# A nanobody at a helix and its neighboring loops

A tryptophan in a loop marked one side of the binding site, near a helix bearing alanine, valine and leucine side chains. The target was the minimal CRISPR polymerase domain-containing protein of Nocardioides marmoriginsengisoli, and the binder was a 117-residue nanobody.

Target sequence: MTMPDRQGWVAIADGDEVGALLDTFATVNDLDGLVRTSRQIDSDREHLSRWFIDLGATVALTVADTVIASGGGEPPGAAQYPSFDPTWSVGVGVDIAGARAALAVAKALGRNRVIDGRRWQVD

Starting nanobody: QVQLVESGGGLVQAGDSLRLSCAASGRTSGLLVMGWFRQAPGKERERVASIVLSVGLTDYADSVKGRFTISRDNAKRTLYLQMNTLKPEDTAVYYCAANEEGDYEYWGQGTQVTVSS

The predicted pose of the binder on its target:
Amino acid sequence: MTMPDRQGWVAIADGDEVGALLDTFATVNDLDGLVRTSRQIDSDREHLSRWFIDLGATVALTVADTVIASGGGEPPGAAQYPSFDPTWSVGVGVDIAGARAALAVAKALGRNRVIDGRRWQVD
Amino acid sequence: QVQLVESGGGLVQAGDSLRLSCAASGRTSGLLVMGWFRQAPGKERERVASIVLSVGLTDYADSVKGRFTISRDNAKRTLYLQMNTLKPEDTAVYYCAANEEGDYEYWGQGTQVTVSS
Repeated sequence: MTMPDRQGWVAIADGDEVGALLDTFATVNDLDGLVRTSRQIDSDREHLSRWFIDLGATVALTVADTVIASGGGEPPGAAQYPSFDPTWSVGVGVDIAGARAALAVAKALGRNRVIDGRRWQVD
Repeated sequence: QVQLVESGGGLVQAGDSLRLSCAASGRTSGLLVMGWFRQAPGKERERVASIVLSVGLTDYADSVKGRFTISRDNAKRTLYLQMNTLKPEDTAVYYCAANEEGDYEYWGQGTQVTVSS
């Protein structure tokens, strides 16, 4: 009997520089800019969450500019992800801690990318 | 707590090479990525090069690809930036930086690189 399943994956997706963008509006009391930007981020988060669900993944968390999803088998490849403005970065691991570390690497390498820490697919 | 100290900056002529060093000390075992940033007068700070400490994967800004090489010496806990074919546009204060969980959390004081034409 072959192994029926492989260990799954966790992905943590996070909007790039969203906090800094919102802080800019808040600092100058630009409420219209804050609302528009917050709504765009909400829309993009909802799109990404739906996209994960359509792939058969489970969405474990959606908050502000963050989506956490999990699944079995192979995680989506970097080219399959939707594109957004502002961009998003994604870390993939075997668990939340691994996905968080991979996300930190994605941000440190310049953002707007997917790092699969299970396989280190950059390079 | 992590401390980063840069060295190796100076005044050089266009076309010259220069090697920057960054000594890391403190609790460095949790660091994931180290990198070099630079800031020219009146400009925003920009990332120059980064290296993933666990696997040695590198990433470079387009403006320095093929001219600059990031590397490190694990035994000495030292990060390097080899800068070849320097141009006046490379004139800046260069900073060493490192991250642990989020964006780059640890920064050095910077070292001045000046490239005269």

Each reported effect was computed from a predicted structure, and neither was measured. Numbering ran sequentially along each chain, not by an antibody scheme. A script chose the substitutions, all in the binder's variable loops, CDR1 to CDR3.

## The CDR2 edge and the CDR3 contacts

Round 1 combined L57I and Y104S. Leu57 in CDR2 had grazed target Trp120, while Tyr104 in CDR3 had rested against target Ala108 and hydrogen-bonded to its backbone. The predicted outcome for engagement of the target was a large loss, and both were discarded. The variant could not be placed reliably, plausibly because serine lacked tyrosine's reach, though neither change was isolated.

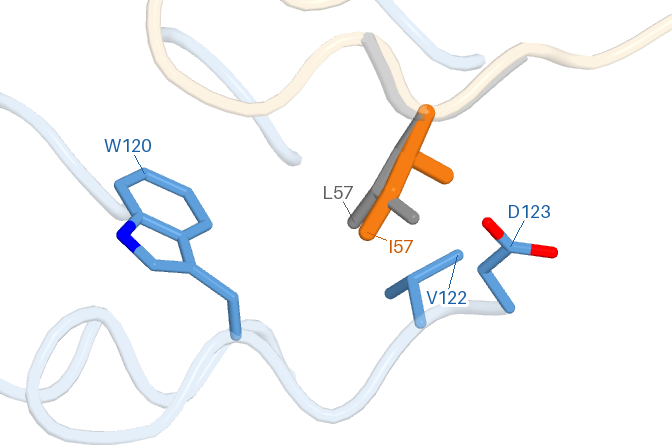
L57I laid onto the earlier pose near target Trp120, Val122 and Asp123, with the old side chain gray, the new one orange and target residues blue. Each close-up shows one of several predicted models, with close polar atoms joined by dashes; the text follows the consensus of the predictions, so the two can differ.

Round 2 paired S29K in CDR1 with S54A in CDR2. Ser29 had made no lasting contact, and Ser54 had brushed target Trp120. When these entered the running best, predicted binding improved, and both were kept. Lys29 stayed out of the interface, while Ala54 lightly met target Trp120 and Val122. A methyl group may have suited these nonpolar neighbors, but the credit belonged to the pair.

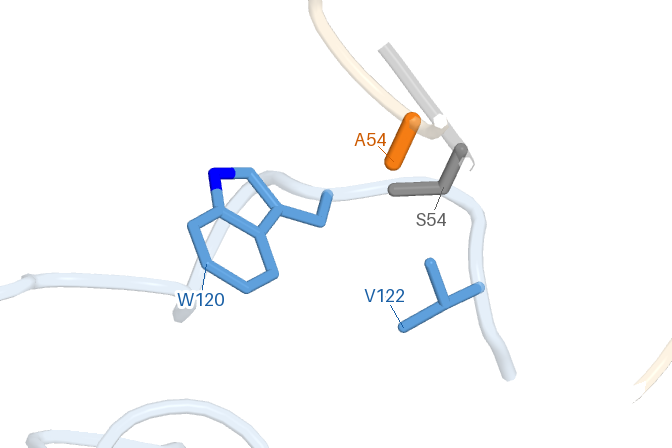
S54A beside target Trp120 and Val122.

Round 3 tried A54I and D103Q. Ala54 had skimmed target Trp120 and Val122, and Asp103 in CDR3 had formed a salt bridge with target Arg111. The pair was predicted to be strongly affinity-reducing and was dropped. No dependable binding arrangement emerged. Neutral glutamine could not preserve the charge pairing, and branched isoleucine may also have fitted poorly.

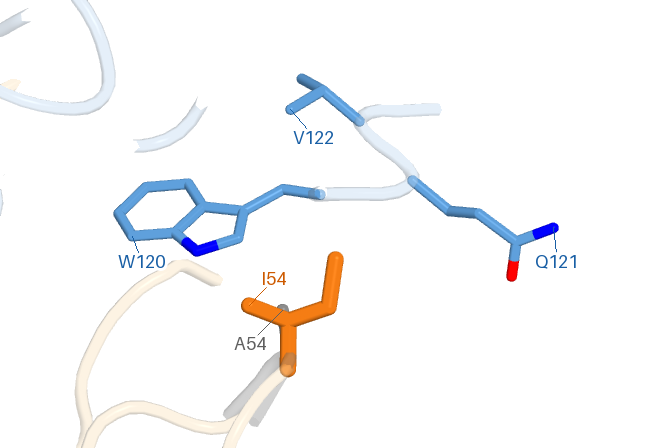
A54I near target Trp120, Gln121 and Val122.

Round 4 introduced N99K and D103Y in CDR3. Asn99 had hydrogen-bonded to the backbone of target Ala104, and Asp103 had paired with target Arg111. Modeling indicated severely impaired binding, so neither was retained. The binder's position became uncertain. Removing an acid while adding a positive charge near an arginine was a plausible cause.

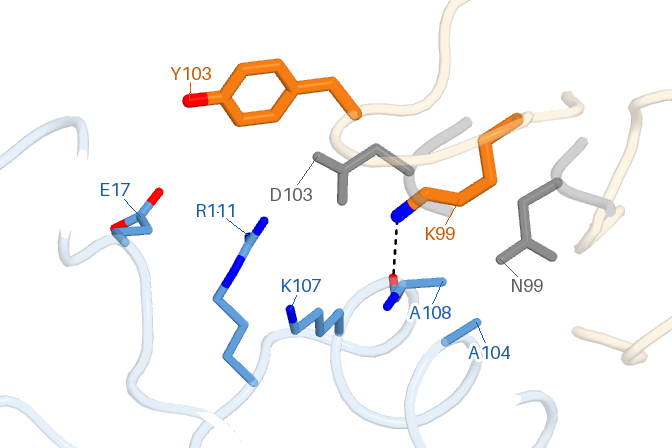
N99K and D103Y with target Glu17, Ala104, Lys107, Ala108 and Arg111.

Round 5 made V55D in CDR2, where Val55 had leaned on target Trp120. The modeled complex suggested tighter binding, and the substitution joined the running best. Asp55 kept the packing and added a hydrogen bond to that tryptophan, and binder Ala54 settled against it too. An indole NH can donate a hydrogen bond to a carboxylate but not to a valine side chain, which probably explained the gain.

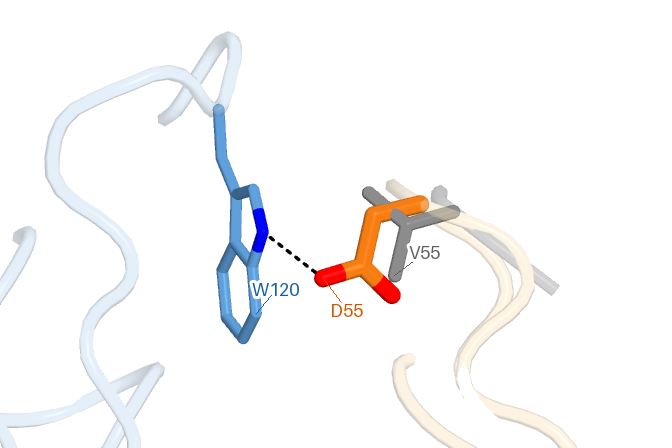
V55D beside target Trp120.

## The helix face and the tryptophan loop

Round 6 combined L32Y and G102Q. Leu32 in CDR1 had lain against target Ala101 and Val105, and Gly102 in CDR3 had just reached target Ala104. With these changes, the binder's predicted hold loosened, and both were set aside. Tyr32 kept leucine's partners, Gln102 brushed target Lys107, and binder Asn99 gained packing against target Ala108. These contacts did not explain the decline.

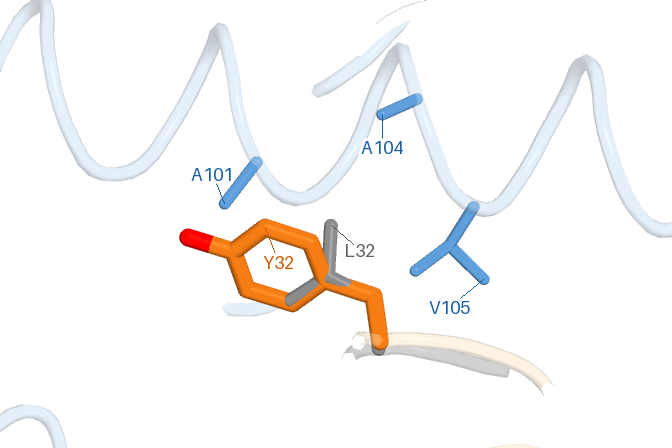
L32Y with target Ala101, Ala104 and Val105.

Round 7 tested A54M and D103E, replacing the alanine against target Trp120 and the aspartate paired with target Arg111. The computed outcome for engagement was essentially no change, and the running best stood. Met54 contacted target Trp120 and Gln121, while Glu103 preserved the salt bridge. Together with rounds 3 and 4, this suggested that charge mattered more than length at binder position 103.

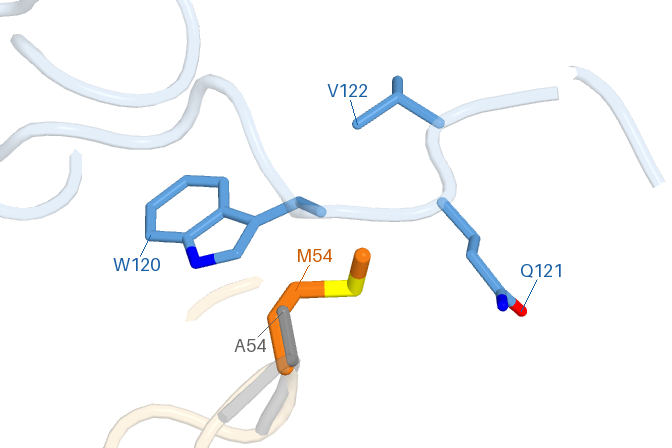
A54M near target Trp120, Gln121 and Val122.

Round 8 brought A54S and Y104L. Ala54 had sat against target Trp120, and Tyr104 had held target Ala108 through packing and a backbone hydrogen bond. When the pair was introduced, predicted binding declined sharply, and it was rejected. No reliable complex was found. Serine had been tolerated at position 54 in the starting binder, so suspicion fell mainly on the loss of tyrosine's ring and hydroxyl.

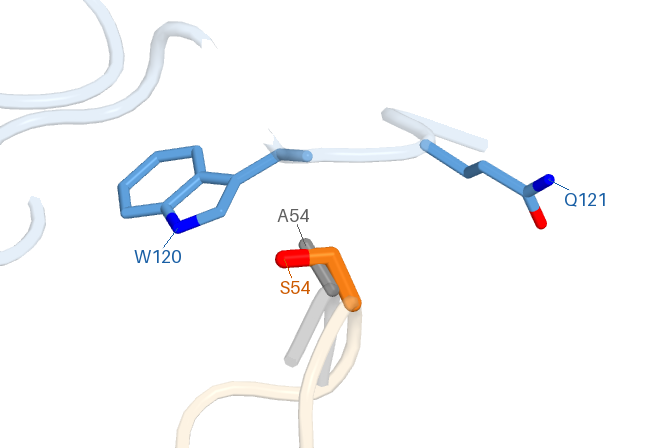
A54S beside target Trp120 and Gln121.

Round 9 coupled D55V with E101G. Asp55 had packed against and hydrogen-bonded to target Trp120, while Glu101 in CDR3 had grazed target Ala104. The prediction classed the pair as strongly affinity-reducing, and neither was kept. Val55 retained only the packing, and Gly101 still grazed the same alanine. Undoing round 5 probably contributed, and glycine may also have made CDR3 too flexible.

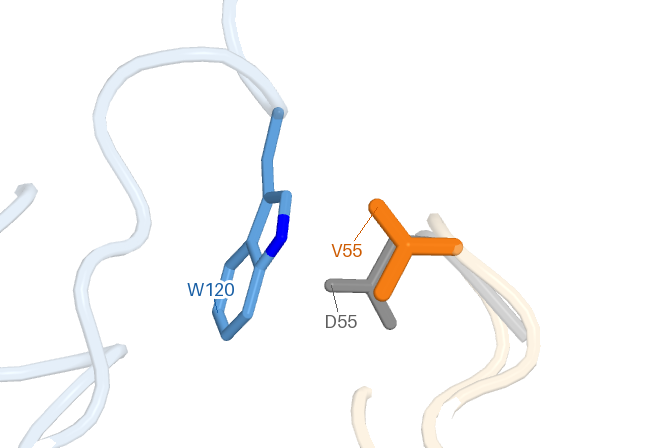
D55V next to target Trp120.

Round 10 applied V33I and L57I. Val33 in CDR1 had nestled against target Val105 and Ala108, and Leu57 had by now lightly met target Leu109 and Ile115. Modeled binding was greatly impaired, so both were dropped. Ile33 packed against target Ala108 and Leu109, leaving Val105, and Ile57 made no persistent contact. These similar side chains may have differed enough in shape to spoil the fit, though their effects could not be separated.

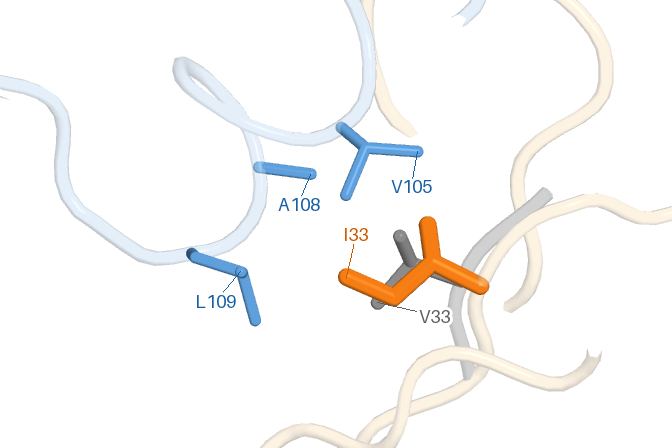
V33I with target Val105, Ala108 and Leu109.

Round 11 made S50A and V52A in CDR2. Ser50 had skimmed target Ala108 and Leu109, and Val52 had pressed against target Val105, Leu109 and Trp120. The modeled complex pointed to tighter binding, and both were carried forward. Ala50 kept serine's faint contacts, while Ala52 only brushed target Val105 and Leu109. Reduced packing did not itself explain a gain, but smaller side chains may have let the surrounding surfaces fit better.

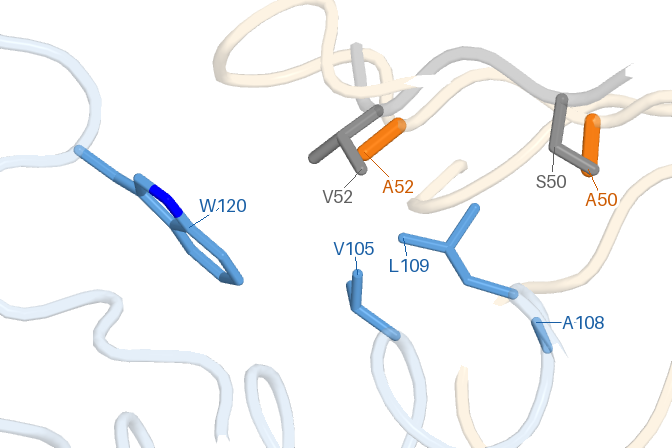
V52A and S50A with target Val105, Ala108, Leu109 and Trp120.

Round 12 tested L32Y alone, with Leu32 still lying against target Ala101 and Val105. The binder's predicted hold loosened greatly, and leucine stayed. Tyr32 touched the same partners, so the contacts again offered no explanation. Both tyrosine variants had now lost ground, suggesting that a rigid, hydroxyl-bearing ring suited this small nonpolar patch less well than leucine.

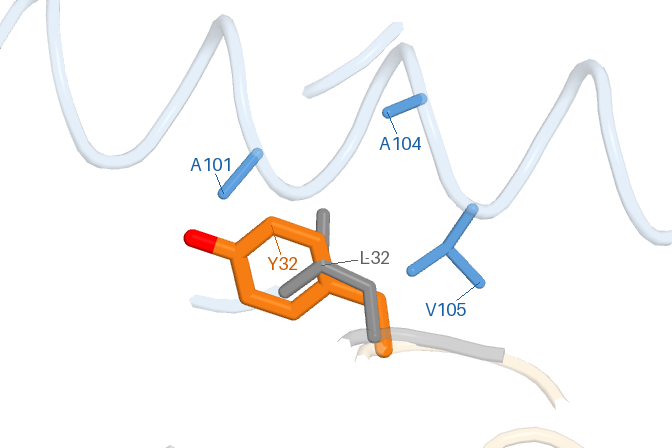
L32Y beside target Ala101, Ala104 and Val105.

## Around the end of the helix

Round 13 introduced G102N, where Gly102 no longer had a consistent target partner. The predicted outcome for engagement was no appreciable change, and glycine was retained. Asn102 only flicked against target Lys107, probably too peripheral a contact to matter.

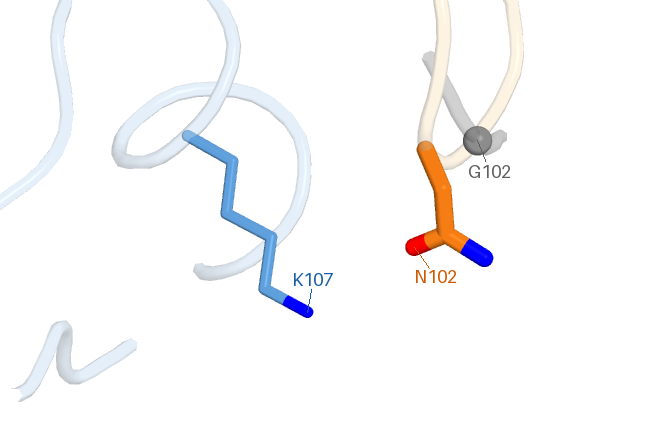
G102N near target Lys107.

Round 14 joined A50T with N99I. Ala50 had lightly touched target Ala108 and Leu109, as Asn99 had target Ala104 and Ala108. Once these were placed in the running best, computed binding fell steeply, and both were discarded. Thr50 hydrogen-bonded to the backbone of target Ala108, and Ile99 grazed that residue. However, binder Tyr104 lost both its packing and its hydrogen bond there, and binder framework residue Arg47 lost its bond to the backbone of target Leu109. The new hydrogen bond may have come at the expense of more valuable interactions.

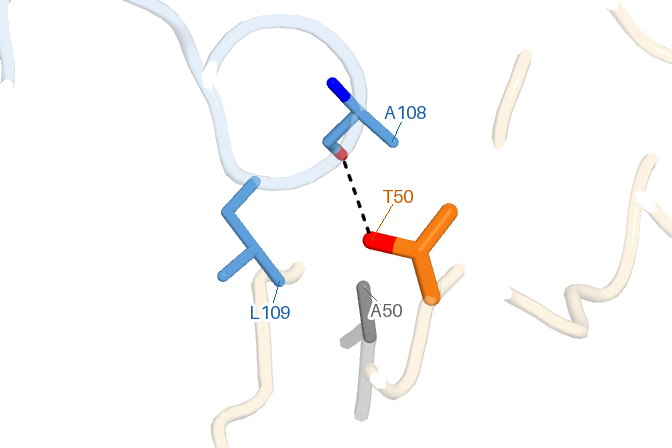
A50T beside target Ala108 and Leu109.

Round 15 tried N99Y and Y104R. Asn99 had brushed target Ala104 and Ala108, and Tyr104 had packed against the latter and bonded to its backbone. The pair was computed to be strongly affinity-reducing and was not adopted. Tyr99 rested on target Ala108, but Arg104 found no stable partner. A tyrosine elsewhere in CDR3 apparently could not stand in for the original.

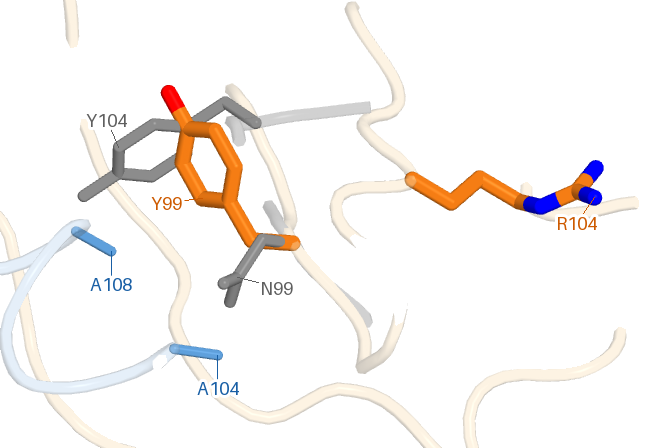
N99Y and Y104R with target Ala104 and Ala108.

Round 16 made Y104V alone, replacing the tyrosine that packed and hydrogen-bonded at target Ala108. Modeling gave severely impaired binding, so tyrosine remained. Val104 had no lasting contact. Binder Glu101 gained packing and a salt bridge with target Arg100, while binder Arg47 came near the like charge of target Arg113, suggesting a shifted binder. This round isolated the importance of Tyr104, whose reach and hydrogen bond valine presumably could not replace.

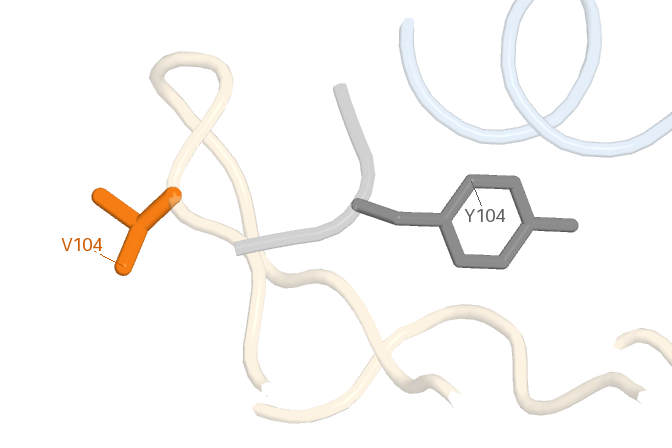
Y104V with the old binder laid onto the new pose and no target residues drawn.

Round 17 tested A50Y, where Ala50 had made glancing contact with target Ala108 and Leu109. The modeling suggested much looser binding than for the running best, and alanine was kept. The variant had no trustworthy placement, most likely because a bulky ring could not fit so close to the helix.

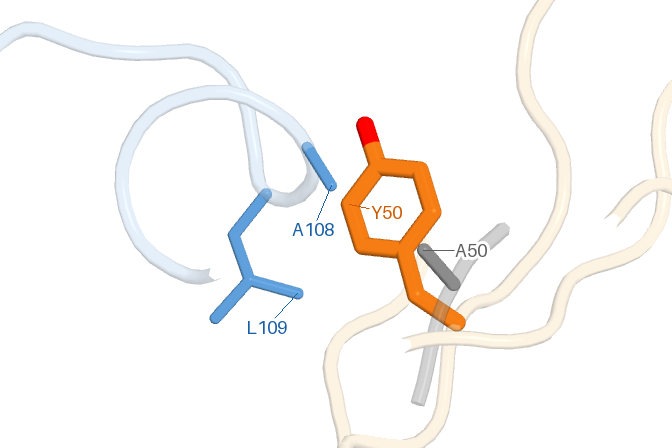
A50Y near target Ala108 and Leu109.

## The interface as a whole

The overall best design came from round 11 and carried S29K, S50A, V52A, S54A and V55D. Its predicted binding was far better than that of the start, with moderate confidence in the modeled interface.

Final nanobody: QVQLVESGGGLVQAGDSLRLSCAASGRTKGLLVMGWFRQAPGKERERVAAIALADGLTDYADSVKGRFTISRDNAKRTLYLQMNTLKPEDTAVYYCAANEEGDYEYWGQGTQVTVSS

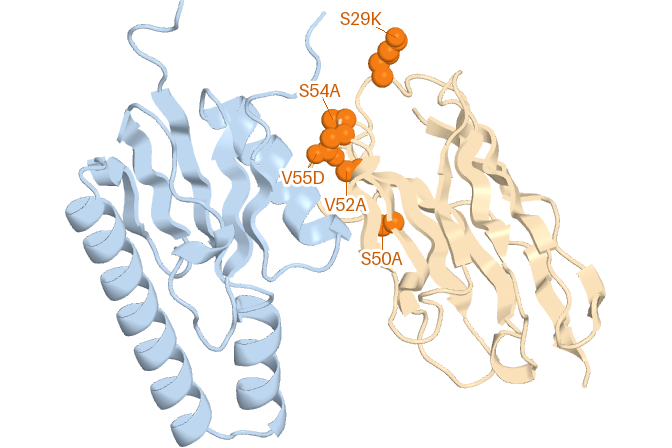
The final complex, with the target pale blue, the binder pale orange and side chains differing from the start as orange spheres.

The predictions favored aliphatic cover for the target helix: binder Leu32 on target Ala101 and Val105, Val33 on target Val105 and Ala108, and Leu57 on target Leu109. At the helix end they favored binder Tyr104, which both packed against target Ala108 and bonded to its backbone. Target Trp120 was best served by a hydrogen-bond acceptor, binder Asp55, with nonpolar Ala54 alongside, and target Arg111 appeared to want an acid at binder position 103. Binder Arg47 bonded to the backbone of target Leu109 and binder Asp59 paired with target Arg113, though neither was varied.

Small side chains were favored at binder positions 50 and 52, where the alanines were tested only together. The clearest things to avoid were tyrosine at binder position 32 or 50 and the loss of Tyr104. Paired substitutions also argued, less directly, against removing the acid at 103, enlarging Asn99, or placing isoleucine at 33 or 57.